User: The target is a MarR family transcriptional regulator from unclassified Hyphomicrobiales: MEISDQERGILARIGSSYSIATWWIAQDCGFGGNSAKARNALRKLERRGFTEGVAASRSGRVFWWRLTQAGRAALVGGGDAAP

The starting binder is an antibody Fv: VH: QVQLVQSGAEVKKPGASVKVSCKASGYTITSYFMSWVRQAPGQGLEWMGVIARNGNTHYAQKLQGRVTMTTDTSTSTAYMELRSLRSDDTAVYYCARHTDNGMDVWGQGTTVTVSS VL: DIQMTQSPSSLSASVGDRVTITCRASEDIGFFLSWYQQKPGKAPKLLIYAADTLQTGVPSRFSGSGSGTDFTLTISSLQPEDFATYYCQQNVTPPTFGQGTKLEIK

Computed backbone of the complex, before any changes:
């Protein structure tokens, strides 16, 4: 499975921070400020093992993210997918 | 050496518009988000909105429809325009470089007075 | 919106005192909390980000702690230049500030 240009942009944005809130990804990574779309993209990456939700609101909505080891490797390796 | 320098004080009548400038030096203006924050006399800080590095904007819901934030990369200047001014828009307006760690560099502030 | 509530709203203290200001978020914001200092007629200045990390150039008498919903700013030995208003701010959703804590000379 390949990492799209948008997905690579998301991983790079997270990797420039220790952790980052969904809201910042929504502003910066091609979602036009739509946090629901950004969270959906981040959850897809999480299911593929590249991102990790750090904490959630009382409603269970994940507010911030960090890279997994596989996510960091995907940035360096030019799109290697986690199993 | 990173610095944000804002335009001078403005006096406006209700119904007018104001456009405040914020000139950045010591860094590339499109490499960071820029937020605008205002402070009414004797009051706390109120976030107005942000312009992202790619030019996308997100405005505070209270101001939606009345505010426009832009950047001019050729002059390294950010702008905030507030339209249909009311007396409760009287405030000091700040630009601030905004990162995921907060607002690390602030302009000196621009006083806007709205009076009839 | 996530509401930020500061306590106390104002505080009188003497030079040399240890001062504690609290900030409570209406939702879990992790560690995405910043503290600002503002003196009359001046722009705010970032003191602390990520709840506990001092911004460059900020004296070590300032410290921050907390995560989740409850946060504290501490000044370990108050100096004359520390009399100001302090604001907390969450950086997780569209930013919101606490209402401020005014620190005055006793």
């Amino acid at each position: 499975m390949e990492i799209s240009d948008q997905e690579r942009g998301i991983l790079a944005r997270i990797g420039s921070s220790y952790s980052i809130a969904t809201w910042w990804i929504a502003q910066d990574c091609g979602f036009g400020g739509n946090s629901a779309k950004a969270r959906n993209a981040l959850r897809k990456l999480e299911r593929r093992g590249f991102t990790e939700g750090v904490a959630a609101s009382r409603s269970g909505r994940v507010f911030w993210w960090r890279l997994t080891q596989a996510g960091r490797a995907a940035l360096v390796g030019g799109g290697d997918a986690a199993p | 050496q990173v610095q944000l320098v804002q335009s001078g004080a403005e006096v406006k009548k209700p119904g007018a518009s104001v456009k405040v400038s914020c000139k950045a030096s010591g860094y590339t203006i499109t490499s960071y988000f820029m937020s605008w924050v205002r402070q009414a006399p004797g009051q706390g800080l109120e976030w107005m909105g942000v312009i992202a590095r790619n030019g996308n904007t997100h405005y505070a819901q209270k101001l939606q429809g009345r505010v426009t934030m832009t950047t001019d990369t050729s002059t390294s200047t950010a702008y905030m325009e507030l339209r249909s001014l009311r007396s409760d828009d009287t405030a000091v307006y700040y630009c601030a470089r905004h990162t995921d760690n907060g607002m690390d560099v602030w302009g000196q502030g621009t006083t806007v007075t709205v009076s009839s | 919106d996530i509401q930020m509530t500061q306590s106390p709203s104002s505080l009188s203290a003497s030079v040399g005192d240890r001062v504690t200001i609290t900030c409570r978020a209406s939702e879990d914001i992790g560690f995405f909390l910043s503290w600002y200092q503002q003196k009359p007629g001046k722009a705010p200045k970032l003191l602390i980000y990520a709840a506990d990390t001092l911004q460059t150039g900020v004296p070590s008498r300032f410290s921050g702690s907390g995560s989740g919903t409850d946060f504290t700013l501490t000044i370990s030995s108050l100096q004359p230049e520390d009399f100001a208003t302090y604001y907390c701010q969450q950086n997780v959703t569209p930013p919101t500030f606490g209402q401020g804590t005014k620190l005055e000379i006793k």

Where do they meet?

Advisor: The site includes the target's helical R13, S16, S17, W23, W24 and Q27, neighbouring loop residues such as S19, I20 and D28, and a stretch from A56 to the strand residue W64. All structures and outcomes here are computed predictions, with no binding measurements behind them. Numbering is sequential along each chain.

User: The first round is heavy-chain D100->G. What happens?

Advisor: D100, in CDR-H3, hydrogen-bonds to target S17. With glycine, predicted binding is stronger, and this becomes the working design. The pose shifts: the G100 backbone hydrogen-bonds to target W24, and heavy-chain N56 reaches target Q27 and G32. Removing the side chain probably lets the loop settle closer.

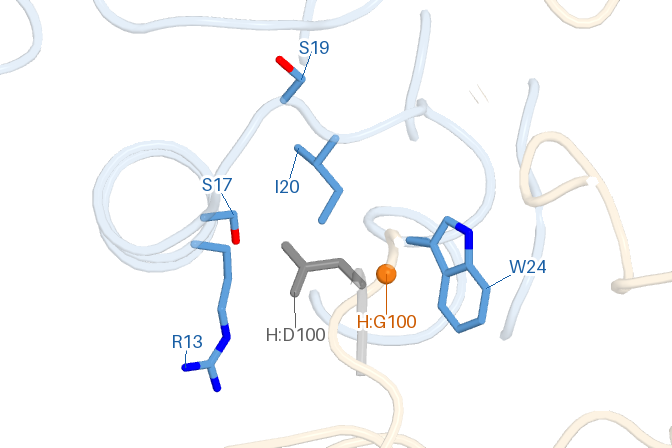
Heavy-chain D100->G, with the old side chain in gray, the new residue in orange and target R13, S17, S19, I20 and W24 in blue. The close-ups each come from a single predicted structure, whose polar contacts are dashed; the text follows the consensus of the predictions, so the two can differ.

User: What about heavy-chain T99->L?

Advisor: This CDR-H3 threonine has no consistent target contact. Computed binding stays about level, so the change is set aside. L99 hydrogen-bonds to target S17 through its backbone, while light-chain P95 loses target W23, perhaps an even trade.

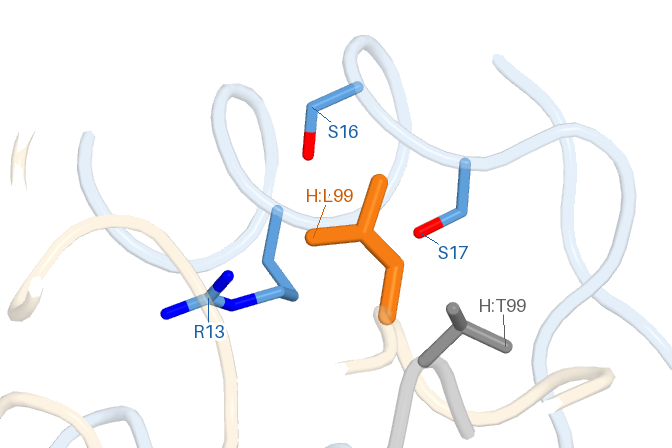
Heavy-chain T99->L beside target R13, S16 and S17.

User: And heavy-chain N101->R?

Advisor: N101, also in CDR-H3, hydrogen-bonds to the backbone of target S19. Predicted binding is much the same, and asparagine stays. Arginine lies against target Y18 and S19, but the hydrogen bond goes and light-chain Y49 loses target Y18, which may cancel any benefit.

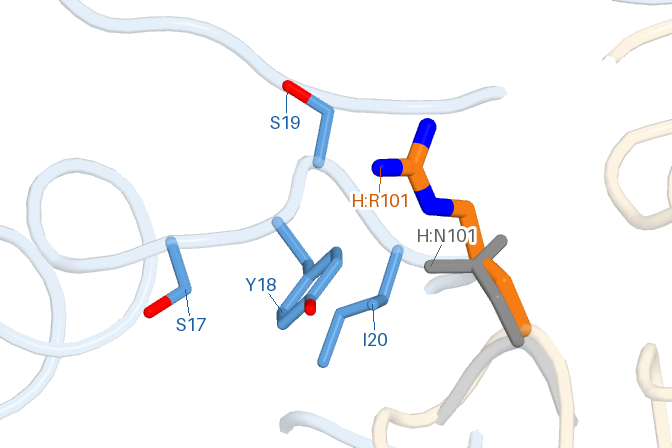
Heavy-chain N101->R with target S17, Y18, S19 and I20.

User: What does light-chain P94->Q do?

Advisor: P94, in CDR-L3, rests on target W23. Expected affinity hardly moves, so the working design keeps proline. Glutamine covers the same tryptophan, joined by light-chain T93, suggesting that this contact does not require a proline ring.

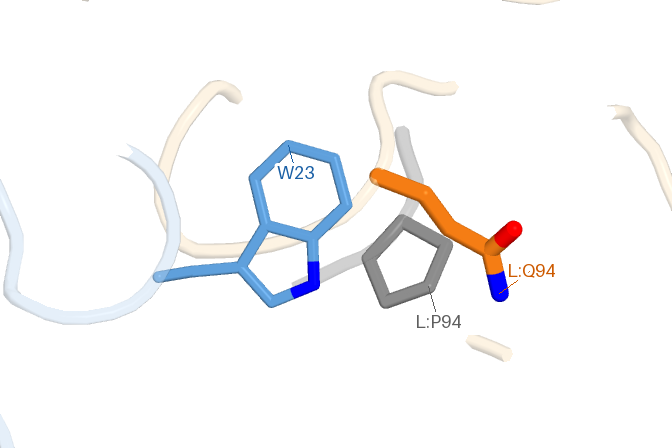
Light-chain P94->Q next to target W23.

User: How does heavy-chain G100->V fare?

Advisor: The glycine's backbone hydrogen-bonds to target W24. The variant is expected to be a weaker binder and is dropped. Valine contacts target S17 and I20, but hydrogen bonds disappear from heavy-chain N101 to target S19 and from light-chain D28 to target S57 and S59. A branched side chain probably crowds the loop out of position.

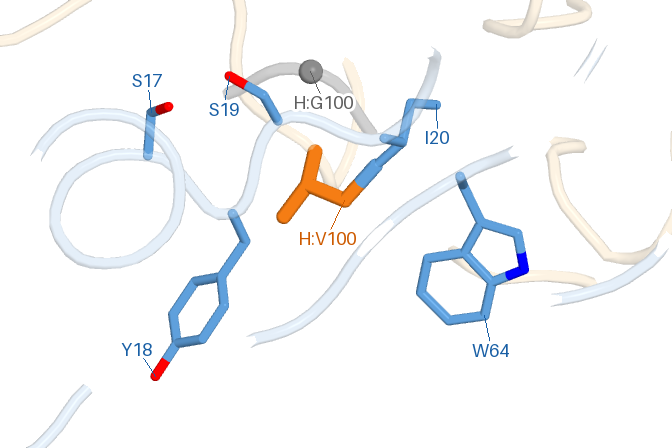
Heavy-chain G100->V near target S17, S19 and I20, with the old binder laid onto the new pose.

User: And heavy-chain H98->Y?

Advisor: H98, in CDR-H3, sits against target W24. Computed binding goes down, so histidine stays. The variant has no reliable placement from which to read contacts, though tyrosine may be too large for the space beside the tryptophan.

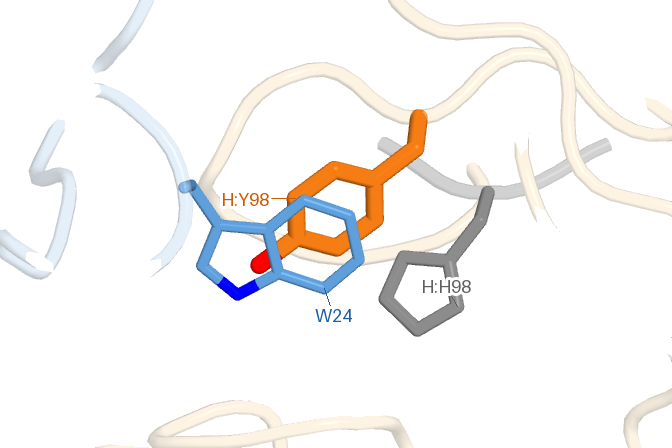
Heavy-chain H98->Y beside target W24.

User: What comes of light-chain N91->D?

Advisor: N91, in CDR-L3, makes a backbone hydrogen bond to target W24. Predicted binding is essentially unchanged, and the change is not kept. Aspartate retains the bond and leans on that tryptophan, while heavy-chain N56 loses target G32. A backbone bond plausibly tolerates different side chains.

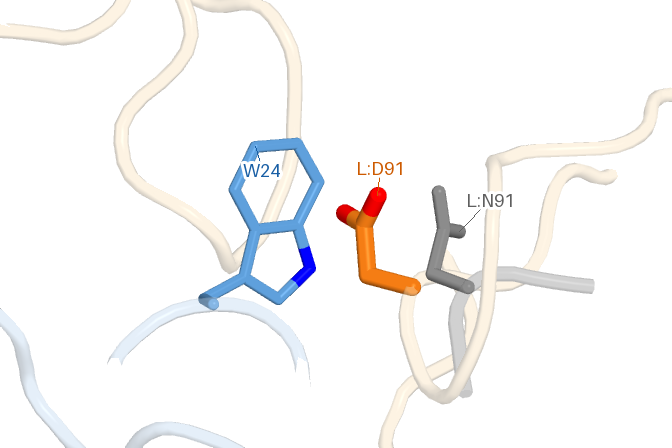
Light-chain N91->D with target W24.

User: This round combines heavy-chain N54->Y and H98->N with light-chain F31->L and Y49->V. What follows?

Advisor: Heavy-chain N54, in CDR-H2, hydrogen-bonds to the backbone of target D28, and H98 meets target W24. Light-chain F31, in CDR-L1, contacts target A56 and W64, and framework Y49 meets target Y18. Computed binding holds roughly steady, so the working design stands.

Heavy-chain Y54 only grazes target D28 and light-chain V49 loses contact, but light-chain L31 keeps target W64 and adds a backbone hydrogen bond with target A56. Heavy-chain N98 still meets target W24. Gains and losses may balance, though no single effect can be separated.

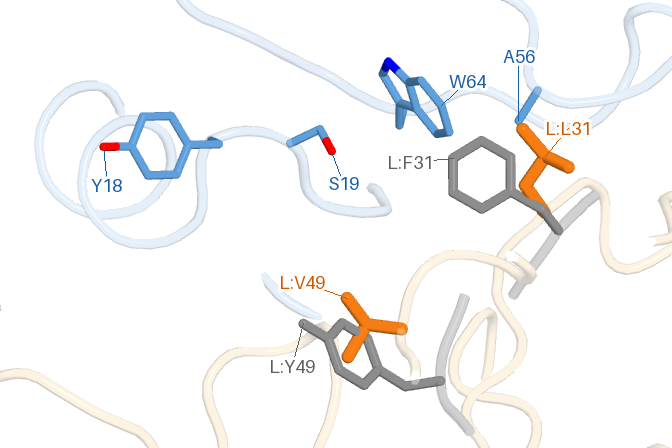
Light-chain F31->L and Y49->V with target Y18, S19, A56 and W64.

User: What about light-chain T93->N?

Advisor: T93, in CDR-L3, just brushes target W23. Expected affinity is about the same, and threonine remains. Asparagine lies more fully against the ring, but a small polar group there apparently adds little.

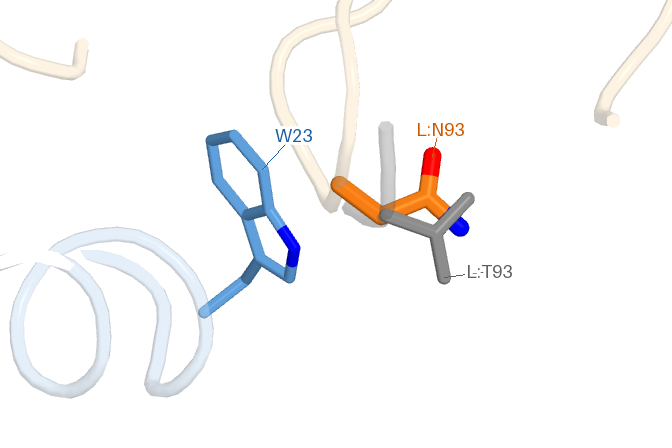
Light-chain T93->N beside target W23.

User: And heavy-chain G100->I with light-chain I29->V, F31->P and F32->Y?

Advisor: Heavy-chain G100 hydrogen-bonds to target W24. In CDR-L1, I29 skims target V62, F31 contacts target A56 and W64, and F32 nestles among target I20, A21, A56, V62 and W64. The set is expected to reduce affinity and is discarded.

The pose shifts, putting heavy-chain I100 on target W64 and light-chain Y32 on target A55, while light-chain V29 and P31 make only glancing contacts. Light-chain E27 gains a salt bridge to target R61, but heavy-chain R53 loses its bridge to target D28. Bulk in CDR-H3 and lost aromatic packing could both contribute.

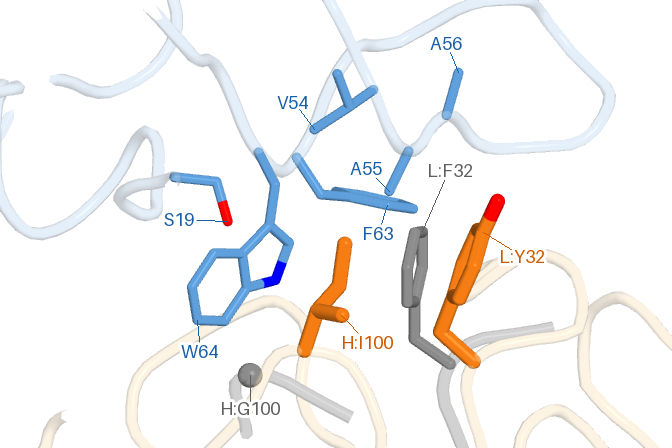
Light-chain F32->Y and heavy-chain G100->I near target A55, A56 and W64, with the old binder laid onto the new pose.

User: What of heavy-chain V50->E, A52->W and N56->R with light-chain P94->L?

Advisor: In CDR-H2, V50 lightly touches target W23 and W24, A52 meets target Q27, and N56 hydrogen-bonds to that glutamine's backbone and contacts target G32. Light-chain P94 rests on target W23. Predicted binding is far weaker, and none is kept. No dependable pose emerges. A charge beside the tryptophans or added bulk near target Q27 could be responsible.

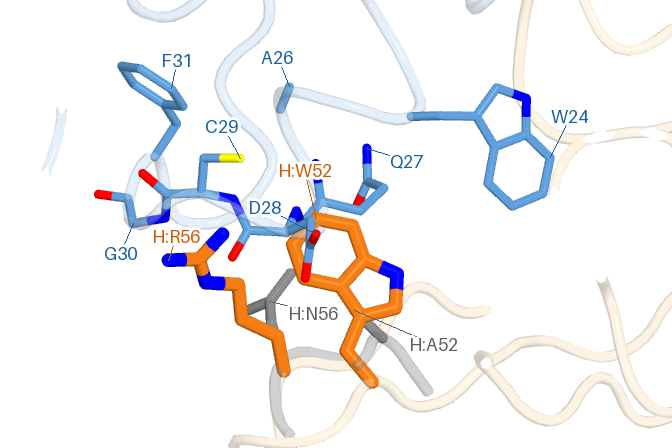
Heavy-chain N56->R and A52->W near target W24, Q27 and D28, with the variant laid onto the earlier design's pose.

User: How about light-chain P95->G?

Advisor: P95, in CDR-L3, lies against target W23 and W24. This variant is expected to be a weaker binder, so proline stays. Its placement is uncertain, but glycine removes a nonpolar ring and probably loosens the loop.

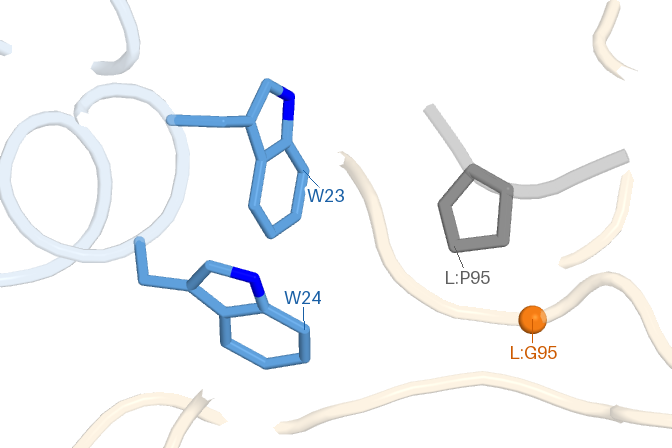
Light-chain P95->G with target W23 and W24.

User: What happens with heavy-chain T99->L plus light-chain D28->Q, N91->I and V92->I?

Advisor: Heavy-chain T99 has no regular partner. Light-chain D28, in CDR-L1, hydrogen-bonds to target S57 and S59. In CDR-L3, the N91 backbone bonds to target W24, and V92 contacts target V62. Computed binding goes up, and all four enter the working design.

Heavy-chain L99 adds a backbone hydrogen bond to target S17. Light-chain I91 keeps its bond and presses against target W24, which heavy-chain V50 also meets. Light-chain I92 stays on target V62, while Q28 gives up the serine bonds and only grazes target A56. More nonpolar cover for the tryptophan may help, but the credit cannot be assigned, and T99->L alone is predicted to be neutral.

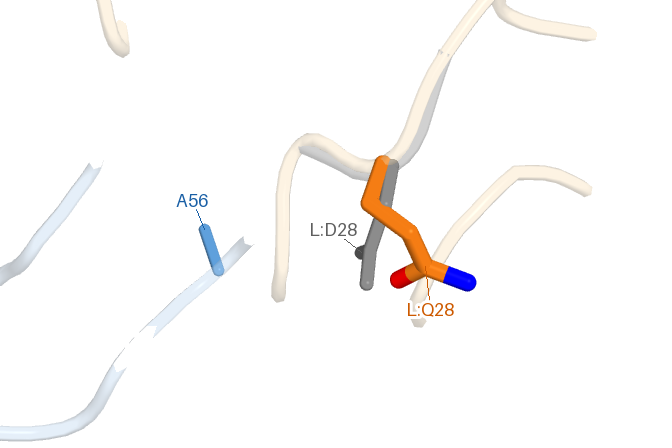
Light-chain D28->Q near target A56, with the old binder laid onto the new pose.

User: And heavy-chain H98->W?

Advisor: H98 still sits against target W24. The change is expected to reduce affinity sharply and is dropped. No trustworthy pose results, but together with the tyrosine round, this suggests there is no room for a larger ring.

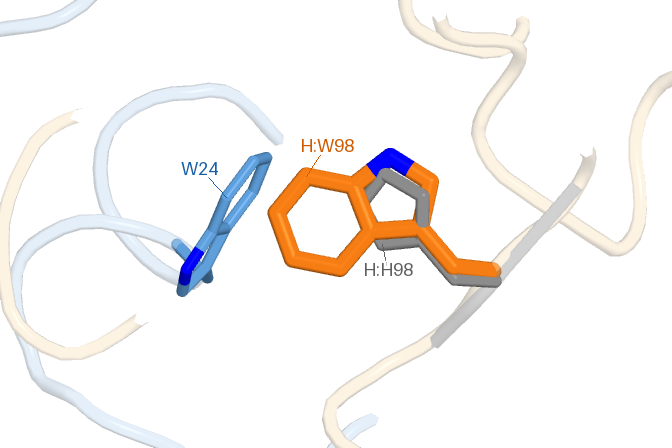
Heavy-chain H98->W beside target W24, with the variant laid onto the earlier design's pose.

User: What about heavy-chain S31->K with light-chain F32->Y, I91->Y and I92->L?

Advisor: Heavy-chain S31, in CDR-H1, makes a backbone hydrogen bond to target R13. Light-chain F32 contacts target S19, I20, A21 and W64, I91 meets target W24, and I92 meets target V62. Predicted binding is weaker, so the working design stands.

Light-chain Y32 adds hydrogen bonds to the target backbone, and L92 keeps target V62. However, light-chain Y91 retains only its backbone bond, heavy-chain K31 scarcely reaches target R13, and heavy-chain N101 loses its bond to target S19. Lost packing and a lysine near an arginine may outweigh the new bonds.

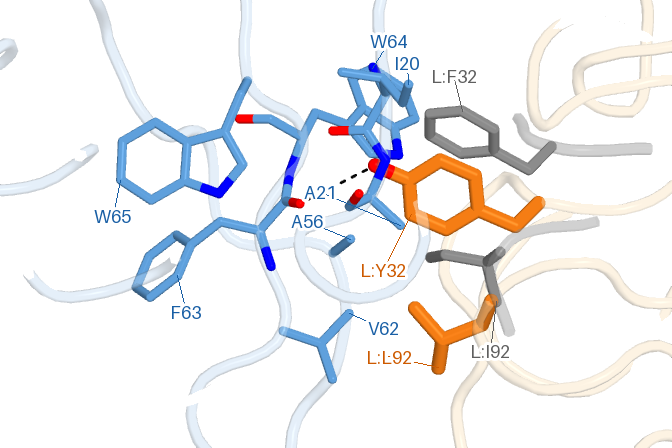
Light-chain F32->Y and I92->L with target I20, A21, V62, F63 and W64.

User: And heavy-chain H98->N, L99->F and G100->E with light-chain Q28->D?

Advisor: Heavy-chain H98 contacts target W24, G100 now just brushes it, and L99 bonds to target S17. Light-chain Q28 skims target A56. Computed binding goes down steeply, and the set is rejected.

Heavy-chain E100 forms a salt bridge with target R13 and a hydrogen bond with target S17, and light-chain D28 regains its serine bonds. Heavy-chain N98 keeps target W24, but V50 loses it and F99 has no lasting contact. These contacts do not explain so large a fall, though burying glutamate against target I20 and W24 may be costly.

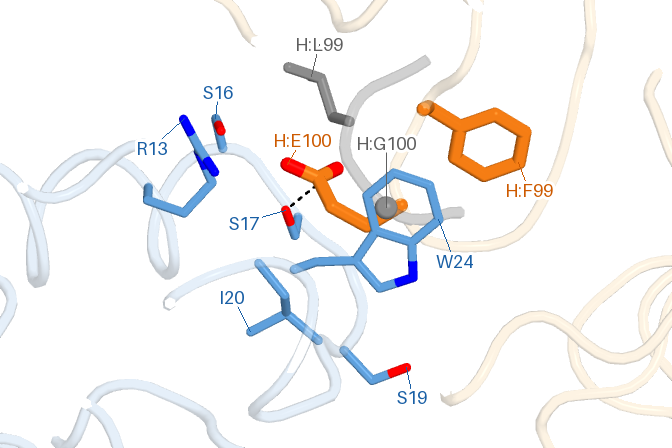
Heavy-chain G100->E and L99->F with target R13, S17, I20 and W24.

User: What does heavy-chain N56->L do?

Advisor: In the working design, this CDR-H2 asparagine contacts target G32. Predicted binding is weaker with leucine, so it is not adopted. Leucine touches target Q27 and G32, while light-chain I92 moves from target V62 to F63. The polar edge around target Q27 may suit an amide better than a hydrocarbon.

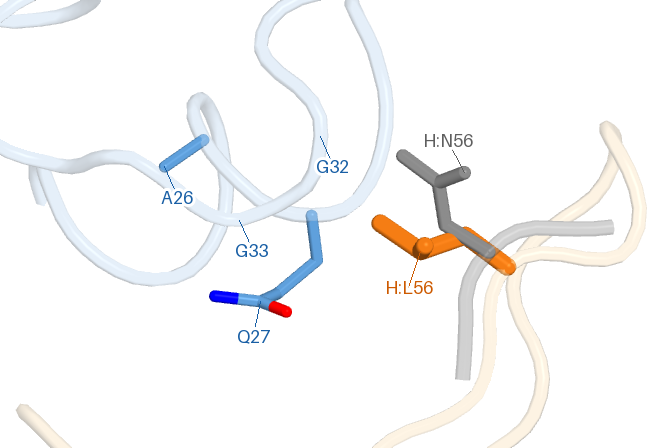
Heavy-chain N56->L near target Q27, G32 and G33.

User: And heavy-chain N101->R on the current working design?

Advisor: N101 hydrogen-bonds to the backbone of target S19. Here the change is expected to enhance affinity, and it is kept. Arginine lies along target S17 and hydrogen-bonds to its backbone, while heavy-chain F33 gains target R13 and heavy-chain N56 gains target Q27. Since the same change is neutral in the earlier round, the intervening changes probably let it sit differently.

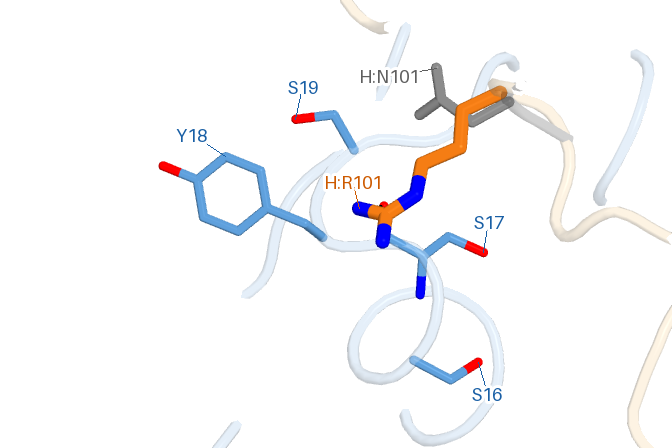
Heavy-chain N101->R with target S16, S17, Y18 and S19.

User: Which design comes out best overall?

Advisor: It carries heavy-chain T99->L, D100->G and N101->R with light-chain D28->Q, N91->I and V92->I: VH: QVQLVQSGAEVKKPGASVKVSCKASGYTITSYFMSWVRQAPGQGLEWMGVIARNGNTHYAQKLQGRVTMTTDTSTSTAYMELRSLRSDDTAVYYCARHLGRGMDVWGQGTTVTVSS VL: DIQMTQSPSSLSASVGDRVTITCRASEQIGFFLSWYQQKPGKAPKLLIYAADTLQTGVPSRFSGSGSGTDFTLTISSLQPEDFATYYCQQIITPPTFGQGTKLEIK

It is expected to be a far stronger binder than the start, with moderate confidence in the modelled interface.

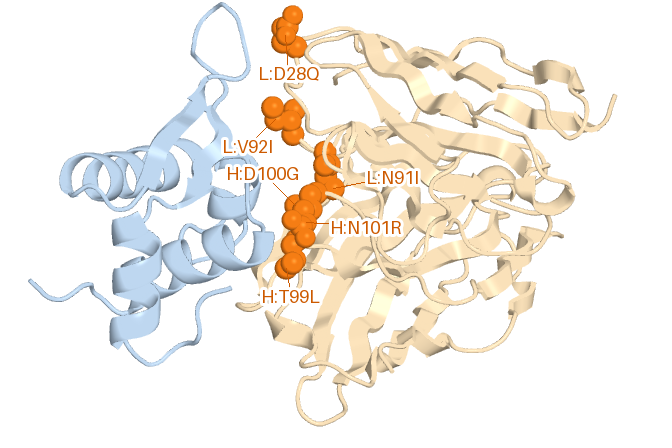
The whole final complex, with the target pale blue, the binder pale orange and side chains that differ from the start as orange spheres.

User: So what does this target want from a binder?

Advisor: The predictions favor close, largely nonpolar cover for target W23 and W24, supplied by heavy-chain F33, V50, H58 and H98 and light-chain I91, P94 and P95. Light-chain F31, F32 and I92 cover the patch around target I20, V62 and W64. At the polar rim, they favor heavy-chain R53 opposite target D28, an amide at heavy-chain 56 by target Q27, and, alongside the other retained changes, heavy-chain R101 at target S17.

They also favor glycine at heavy-chain 100 and a modest side chain at heavy-chain 98. They disfavor bulk or charge at the former, larger rings at the latter, leucine at heavy-chain 56 and glycine at light-chain 95. Extra hydrogen bonds or salt bridges do not by themselves ensure stronger predicted binding.